# Side-chain substitutions in a minibinder against a Campylobacter DUF4279 protein

The target was a DUF4279 domain-containing protein from Campylobacter.

Target sequence: MKDNEVVLILSIESDRDLSETISSSGISTTKTWHKGDLKIKGSILKYKNFGFSIEEKFYDIPSAGDLIKKFLADINVARSIKLQSVKKLLRVVIYSNCSLPGLYYDTDLLRLLAGNNINLDNDVYFLDE

Starting binder sequence: MKKSYSITIEQVDPERSPSGEDQEFLVRLTDKNTGEVKEHIVKANRDQVYIDSKDIELTIRVK

Structure prediction before any mutation:
């Protein structure tokens, strides 16, 4: 049984096409969209901007802050997405079963977020078992 | 009822360039079931903050 599950989703959005940025950076994206693309097959909902996301799942994490720093370092965020006029969001989804990851966010993490213009949104769900 | 919380860390002035030392963040903890909100502004290099609720302890500190 897993103590916890943590999903990290870095989303980068822009009013401009990001195809060349993605190609030149060598980033492996999980999802990429263009303005006007359907959000869900069969839906009338369309993306209003361009973007991409990188998503990974992790289990039995002792520290959310340490995981975030490693994830952002592995993506080489500073080199890959140093663009003006982009919106960057790191969504962290935590499902806690036996133990919640430590929510210790140090100044190194805050500087990393600020230096890359990334906002963090962390959702925490406690499982009923 | 499933317990759930939202924690956001957002730059107060997102257009500020990249030194990081004076950048301020609004840290918000929301209990999604009750709507209770606790907020604090934190500087990236100076502040130590503990934000507690019934089920969550959030720590932001100088390393």
């Amino acid at each position: 049984m897993k103590d916890n599950e943590v999903v990290l989703i870095l989303s980068i959005e822009s009013d401009r096409d990001l195809s060349e940025t993605i190609s030149s950076s060598g980033i492996s994206t999980t999802k990429t969209w263009h303005k006007g693309d359907l959000k869900i097959k069969g839906s009338i909902l369309k993306y209003k901007n361009f973007g991409f996301s990188i998503e990974e799942k992790f289990y039995d994490i002792p520290s959310a802050g340490d995981l975030i720093k490693k994830f952002l370092a592995d993506i080489n965020v500073a080199r890959s997405i140093k663009l003006q006029s982009v919106k960057k969001l790191l969504r962290v989804v935590i499902y806690s079963n036996c133990s919640l990851p430590g929510l210790y966010y140090d100044t190194d993490l805050l500087r990393l977020l600020a230096g890359n213009n990334i906002n963090l949104d962390n959702d925490v769900y406690f499982l009923d078992e | 009822m499933k317990k759930s919380y939202s924690i956001t860390i957002e730059q107060v002035d997102p257009e500020r360039s990249p030194s990081g030392e004076d950048q301020e963040f609004l840290v918000r903890l929301t209990d999604k079931n009750t709507g209770e909100v606790k907020e604090h502004i934190v500087k990236a290099n100076r502040d130590q903050v503990y934000i507690d609720s019934k089920d969550i302890e959030l720590t932001i500190r100088v390393k």

All structures and binding outcomes described here were computed, and none was measured.

## 1. Lys3Arg and Lys32Arg

In the binder's first strand, Lys3 paired its backbone with target Phe126 and packed against it. Loop residue Lys32 formed a salt bridge with target Asp123 and a hydrogen bond to target Tyr125. With both changed to arginine, predicted affinity rose, and the pair was kept. These contacts persisted except for the bond to target Tyr125, leaving the gain unexplained.

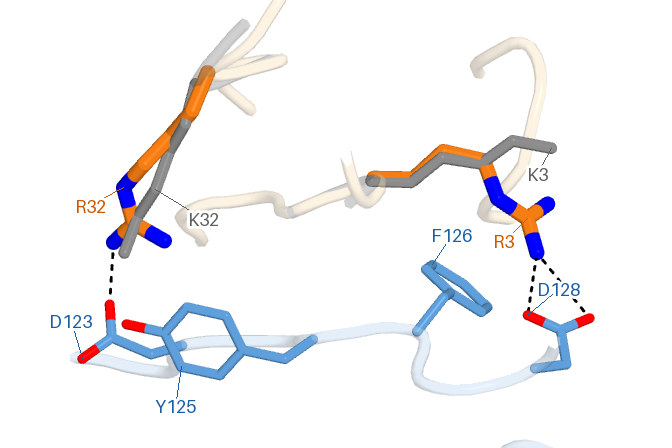
Lys3Arg and Lys32Arg near target Asp123, Tyr125 and Phe126, with old side chains gray, new ones orange and target residues blue. Here and below, any dashes link polar atoms that lie close in one sampled model; the discussion ignores those that don't recur across predictions.

## 2. Phe25Tyr, Arg32Ala and Asn45Arg

Binder Phe25, in the second strand, rested on target Leu110 and Ala114. In the loops, Arg32 paired with target Asp123, and Asn45 grazed target Thr107 and Arg111. Predicted binding was greatly reduced, and no reliable complex emerged. A buried hydroxyl, a deleted salt bridge or repulsion from target Arg111 could each have contributed.

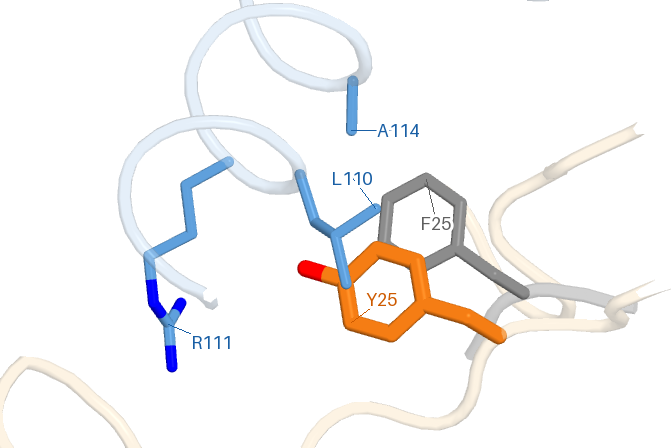
Phe25Tyr beside target Leu110, Arg111 and Ala114.

## 3. Lys2Tyr, Thr8Tyr and Glu21Gln

These binder residues made only glancing contacts: Lys2 with target Phe126, Thr8 with target Leu120 and Asp121, and Glu21 with target Arg111. Predicted affinity fell sharply. The binder could not be placed with confidence, perhaps because the rings crowded the interface or a charge attraction was lost.

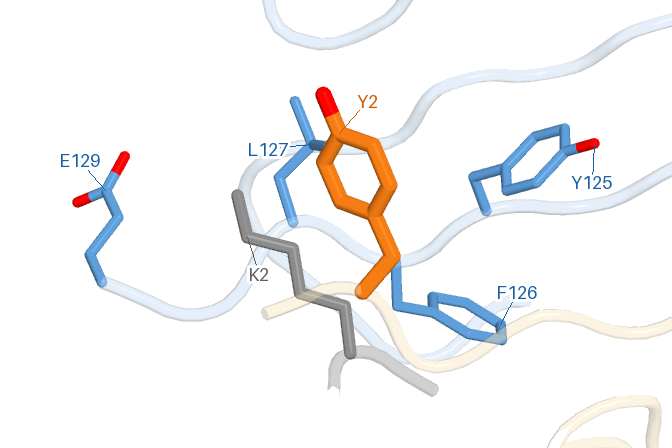
Lys2Tyr near target Tyr125, Phe126 and Leu127.

## 4. Ile9Leu

Binder Ile9, in the first strand, packed against target Tyr105 and Leu120 and shared backbone hydrogen bonding with the latter. Leucine was expected to help and was carried forward. It retained both interactions with target Leu120 but left Tyr105. Branching farther from the backbone may have fitted this hydrophobic site better.

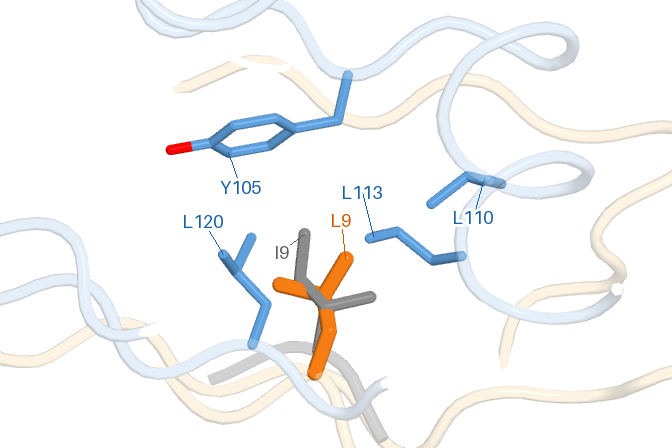
Ile9Leu among target Tyr105, Leu110, Leu113 and Leu120.

## 5. Gln48Met

In the binder's fourth strand, Gln48 lay against target Tyr104 and Asp106, hydrogen bonding to the tyrosine. Predicted binding was essentially unchanged, so glutamine stayed. Methionine preserved the packing without the hydrogen bond, suggesting that the bond added little.

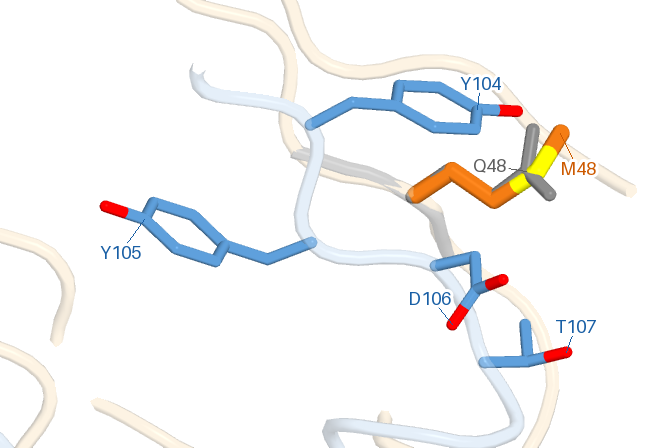
Gln48Met beside target Tyr104 and Asp106.

## 6. Tyr5Asn and Ile7Val

Along the binder's first strand, Tyr5 packed against target Phe126, and Ile7 against target Asn122. The smaller pair was expected to hurt considerably. Backbone bonds to target Val124 and Asn122 survived, but both side-chain contacts vanished, so strand pairing alone appeared insufficient.

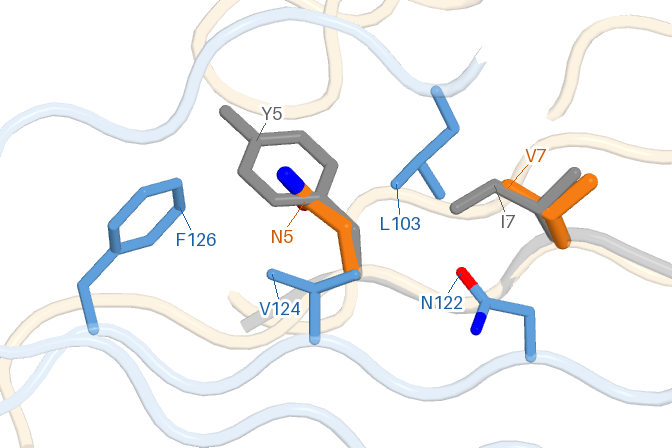
Tyr5Asn and Ile7Val opposite target Asn122, Val124 and Phe126.

## 7. Phe25Leu and Gln48Asp

In the best design so far, Phe25 covered target Leu110, Leu113 and Ala114, while Gln48 met target Tyr104 and Asp106. Predicted affinity fell. Leu25 reached only target Leu110, and Asp48 made no stable contact. Poorer coverage of the helix or repulsion from target Asp106 may have been responsible.

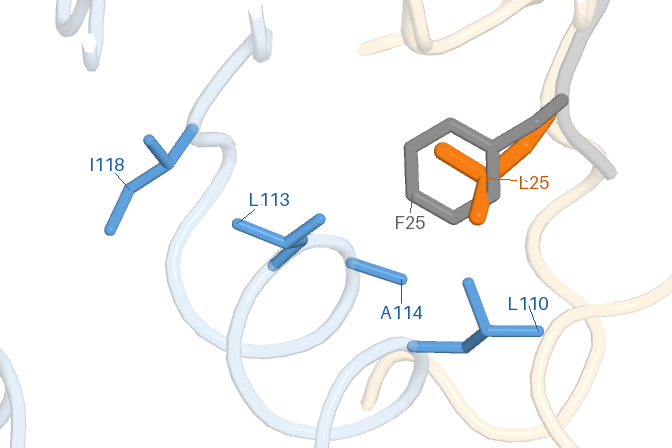
Phe25Leu facing target Leu110, Leu113 and Ala114.

## 8. Glu10Ser, Gln11Tyr and Ile51Lys

Binder Glu10 touched target Asn119, and Gln11 contacted target Ala114, Asn117 and Asn119. In the fourth strand, Ile51 engaged target Leu103 through backbone bonding and packing. A large fall in predicted affinity followed, with no dependable binding arrangement. A charge facing the target leucine was one plausible cause among the three changes.

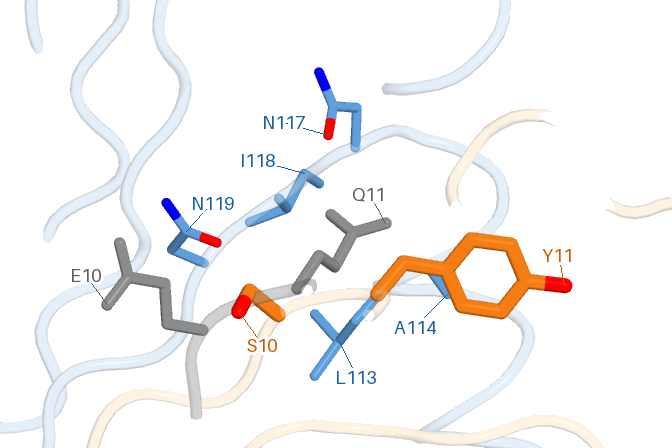
Glu10Ser and Gln11Tyr near target Ala114, Asn117 and Asn119.

## 9. Ser4Phe, Ser6Tyr and Leu9Tyr

In the binder's first strand, Ser4 rested on target Tyr125, Ser6 skimmed target Asp121 to Asp123, and Leu9 engaged target Leu120. Introducing three aromatic rings severely reduced predicted binding. The modelled complex became uncertain, possibly because their bulk obstructed strand pairing.

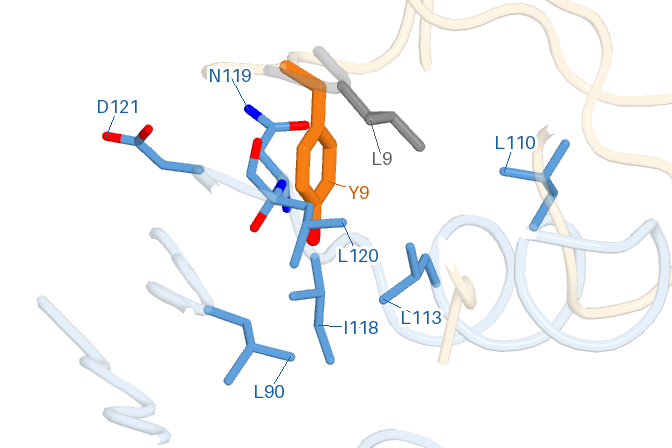
Leu9Tyr, superimposed on the earlier design's placement, near target Leu110, Leu113 and Leu120.

## 10. Gln11Pro, Ser53Gln and Ile56Gly

Binder Gln11 touched target Ala114 and hydrogen bonded to target Asn117 and Asn119. Fourth-strand Ser53 lay against target Leu100, and loop residue Ile56 against target Phe126. Predicted binding was improved, and all three substitutions were adopted.

Gln53 hydrogen bonded to the backbone of target Cys98 and Leu100 and packed against target Leu100 and Phe126, whereas Pro11 and Gly56 made little or no contact. Binder Ile7 and Leu9 also gained packing on target Tyr105. The longer amide's reach to the target loop offered a likely explanation, although it was never tested alone.

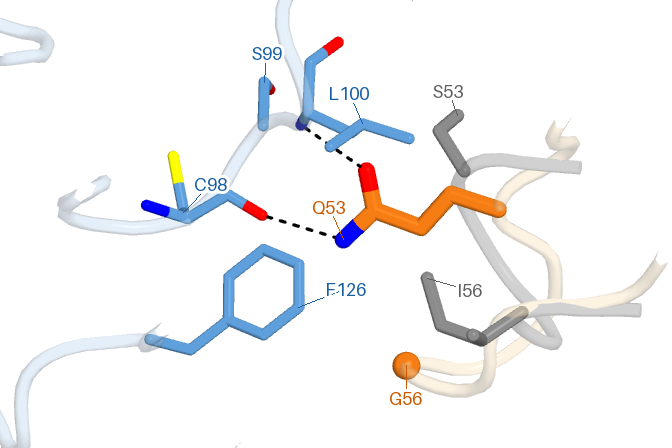
Ser53Gln and Ile56Gly near target Cys98, Leu100 and Phe126.

## 11. Lys2Val

Near the binder's amino terminus, Lys2 brushed target Phe126, Leu127 and Asp128. Predicted affinity held about level, and valine was not retained. Its new contact with target Tyr125 apparently offered little net benefit.

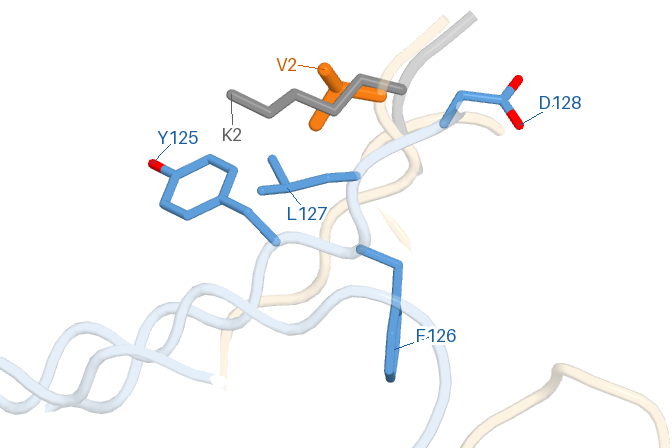
Lys2Val alongside target Tyr125 to Asp128.

## 12. Leu58Tyr

Leu58, in the binder's fifth strand, nestled among target Leu100, Val124 and Phe126. Tyrosine was expected to hurt badly. It lost target Val124, while binder Ile51 lost packing and Gln53 lost its bond to target Cys98. The larger, more polar side chain probably disturbed this hydrophobic cluster.

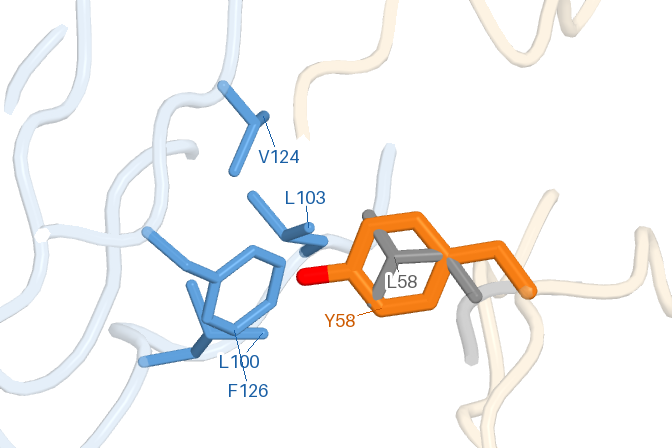
Leu58Tyr among target Leu100, Val124 and Phe126.

## 13. Asp47Pro

Binder loop residue Asp47 had only marginal contact with target Asp106, Thr107 and Leu110. With proline, predicted affinity fell steeply. Pro47 remained peripheral, but binder Gln23, Ala44 and Leu58 lost packing on target Ala114, Arg111 and Leu100, respectively. Proline's restricted backbone may have reshaped the loop and shifted the binder.

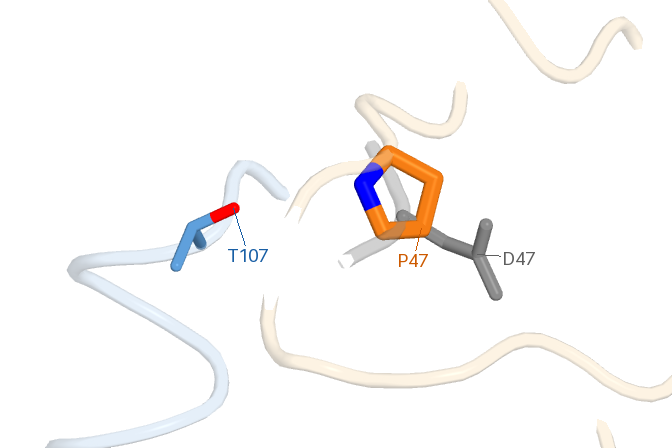
Asp47Pro beside target Thr107.

## 14. Ile7Asp and Val49Met

Binder Ile7 and Val49 both packed against target Tyr105, and their backbones paired with target Asn122 and Tyr105, respectively. Predicted binding was much reduced, and no trustworthy complex was obtained. Burying a carboxylate would likely have been costly, though methionine might also have crowded the site.

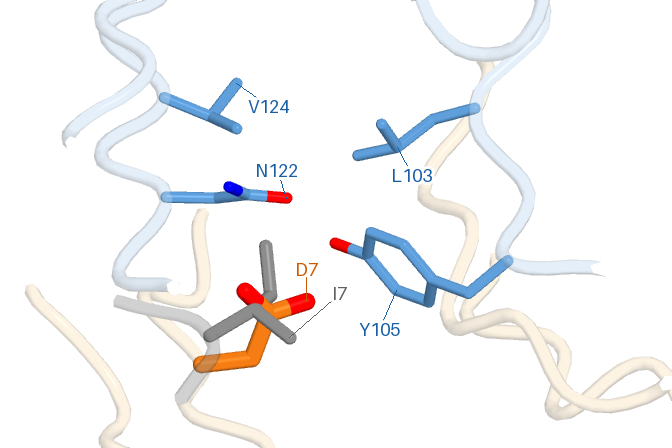
Ile7Asp, overlaid on the earlier design's placement, near target Tyr105 and Asn122.

## 15. Thr8Asn

Thr8, in the binder's first strand, scarcely reached target Leu120 and Asp121. The substitution was expected to make little difference, and threonine remained. Asn8 gained a hydrogen bond to target Asp121, which perhaps merely replaced bonds to water.

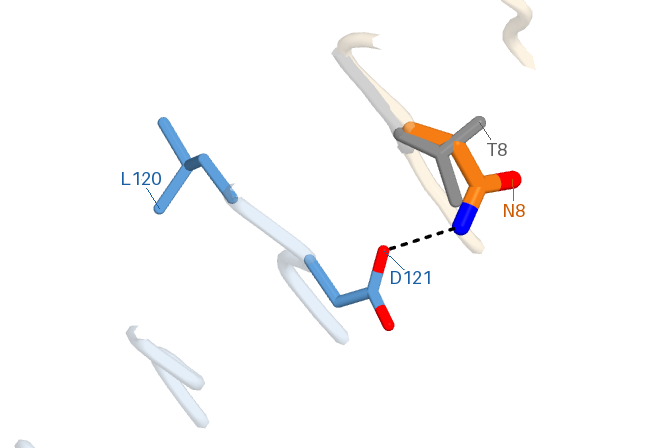
Thr8Asn opposite target Leu120 and Asp121.

## 16. Leu9Phe and Phe25Arg

Binder Leu9 contacted target Tyr105 and Leu120, and Phe25 spanned target Leu110, Leu113 and Ala114. This variant had reduced predicted binding. Phe9 added contact with target Leu110, while Arg25 bonded to the backbone of target Leu113 but packed only on target Ala114. Losing the ring at position 25 may have outweighed the additions, consistent with variant 7.

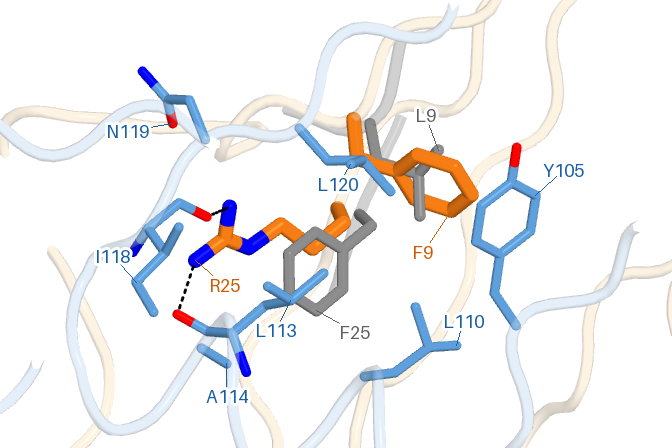
Leu9Phe and Phe25Arg near target Tyr105, Leu110, Leu113, Ala114 and Leu120.

## 17. Arg32Lys

Binder Arg32 formed a salt bridge with target Asp123. Restoring lysine left predicted affinity about the same, so arginine stayed. Lys32 kept the bridge and regained the bond to target Tyr125. Either cation seemed adequate, hinting that Lys3Arg drove the gain in variant 1, although the surrounding sequence had since changed.

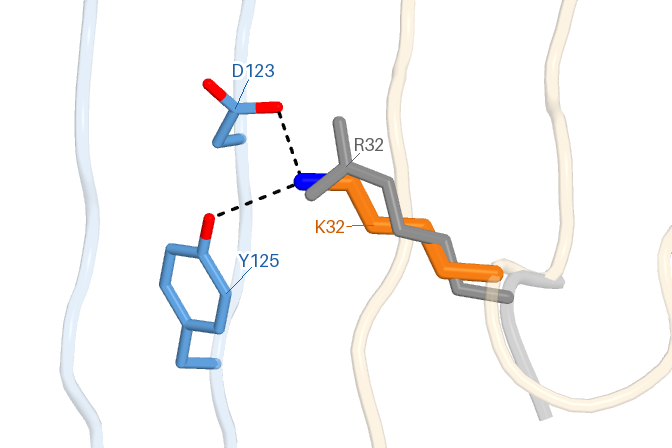
Arg32Lys beside target Asp123 and Tyr125.

## 18. Lys2Arg, Ile7Trp and Ala44Val

Binder Lys2 lightly touched target Phe126 to Asp128, Ile7 met target Tyr105 and Asn122, and loop residue Ala44 sat against target Leu110 and Arg111. Together the substitutions were expected to hurt greatly. Arg2 packed against target Leu127, and Trp7 and Val44 kept their predecessors' partners. However, binder Val49 and Ile51 lost packing on target Tyr105, suggesting that the indole displaced the fourth strand's side chains.

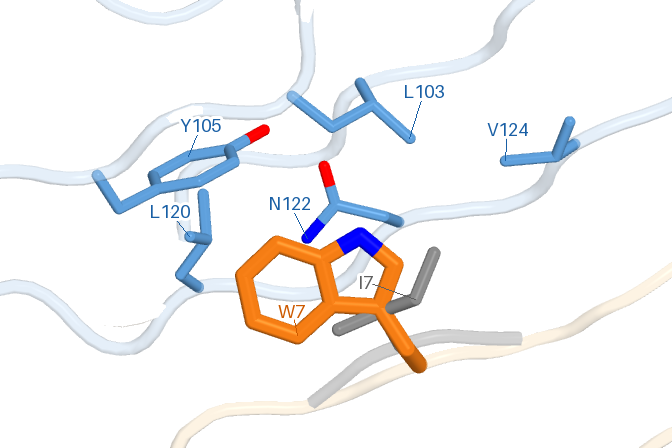
Ile7Trp among target Leu103, Tyr105 and Asn122.

## The final design and what the predictions favored

The best design overall was variant 10, carrying Lys3Arg, Ile9Leu, Gln11Pro, Lys32Arg, Ser53Gln and Ile56Gly. Its predicted binding was greatly improved over the start, and its interface was modelled with confidence.

Final binder sequence: MKRSYSITLEPVDPERSPSGEDQEFLVRLTDRNTGEVKEHIVKANRDQVYIDQKDGELTIRVK

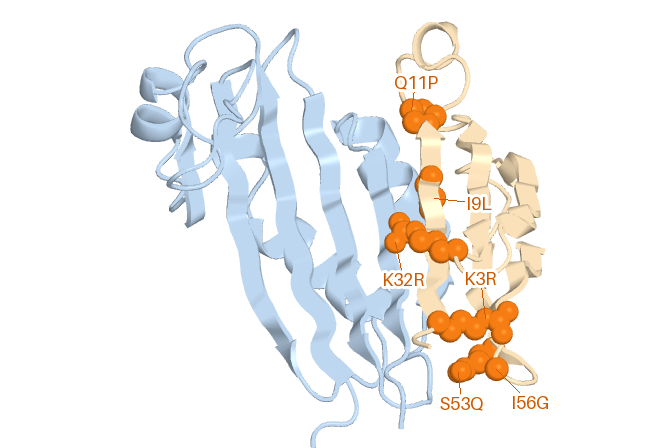
The final complex, with the target pale blue, the binder pale orange and side chains that differ from the start as orange spheres.

The predictions favored a binder that paired two strands with the target. Binder positions 3, 5, 7 and 9 bonded to the backbone of target Phe126, Val124, Asn122 and Leu120, and positions 49 and 51 to target Tyr105 and Leu103. Around this framework, the preferred side chains were medium-sized and aliphatic at binder positions 7, 9, 49, 51 and 58, and aromatic at 5 and 25, facing target Phe126 and the target helix. The favored polar contacts came from a cation at 32 opposite target Asp123 and, probably, a glutamine at 53 reaching the target's loop backbone.

The predictions disfavored tyrosine at binder position 58 and proline at 47. Combined substitutions also argued, less directly, against charges at hydrophobic positions, added aromatic bulk along the first strand and smaller side chains at 5, 7 and 25. Extra peripheral contacts at 2 and 8 brought no evident gain in predicted affinity.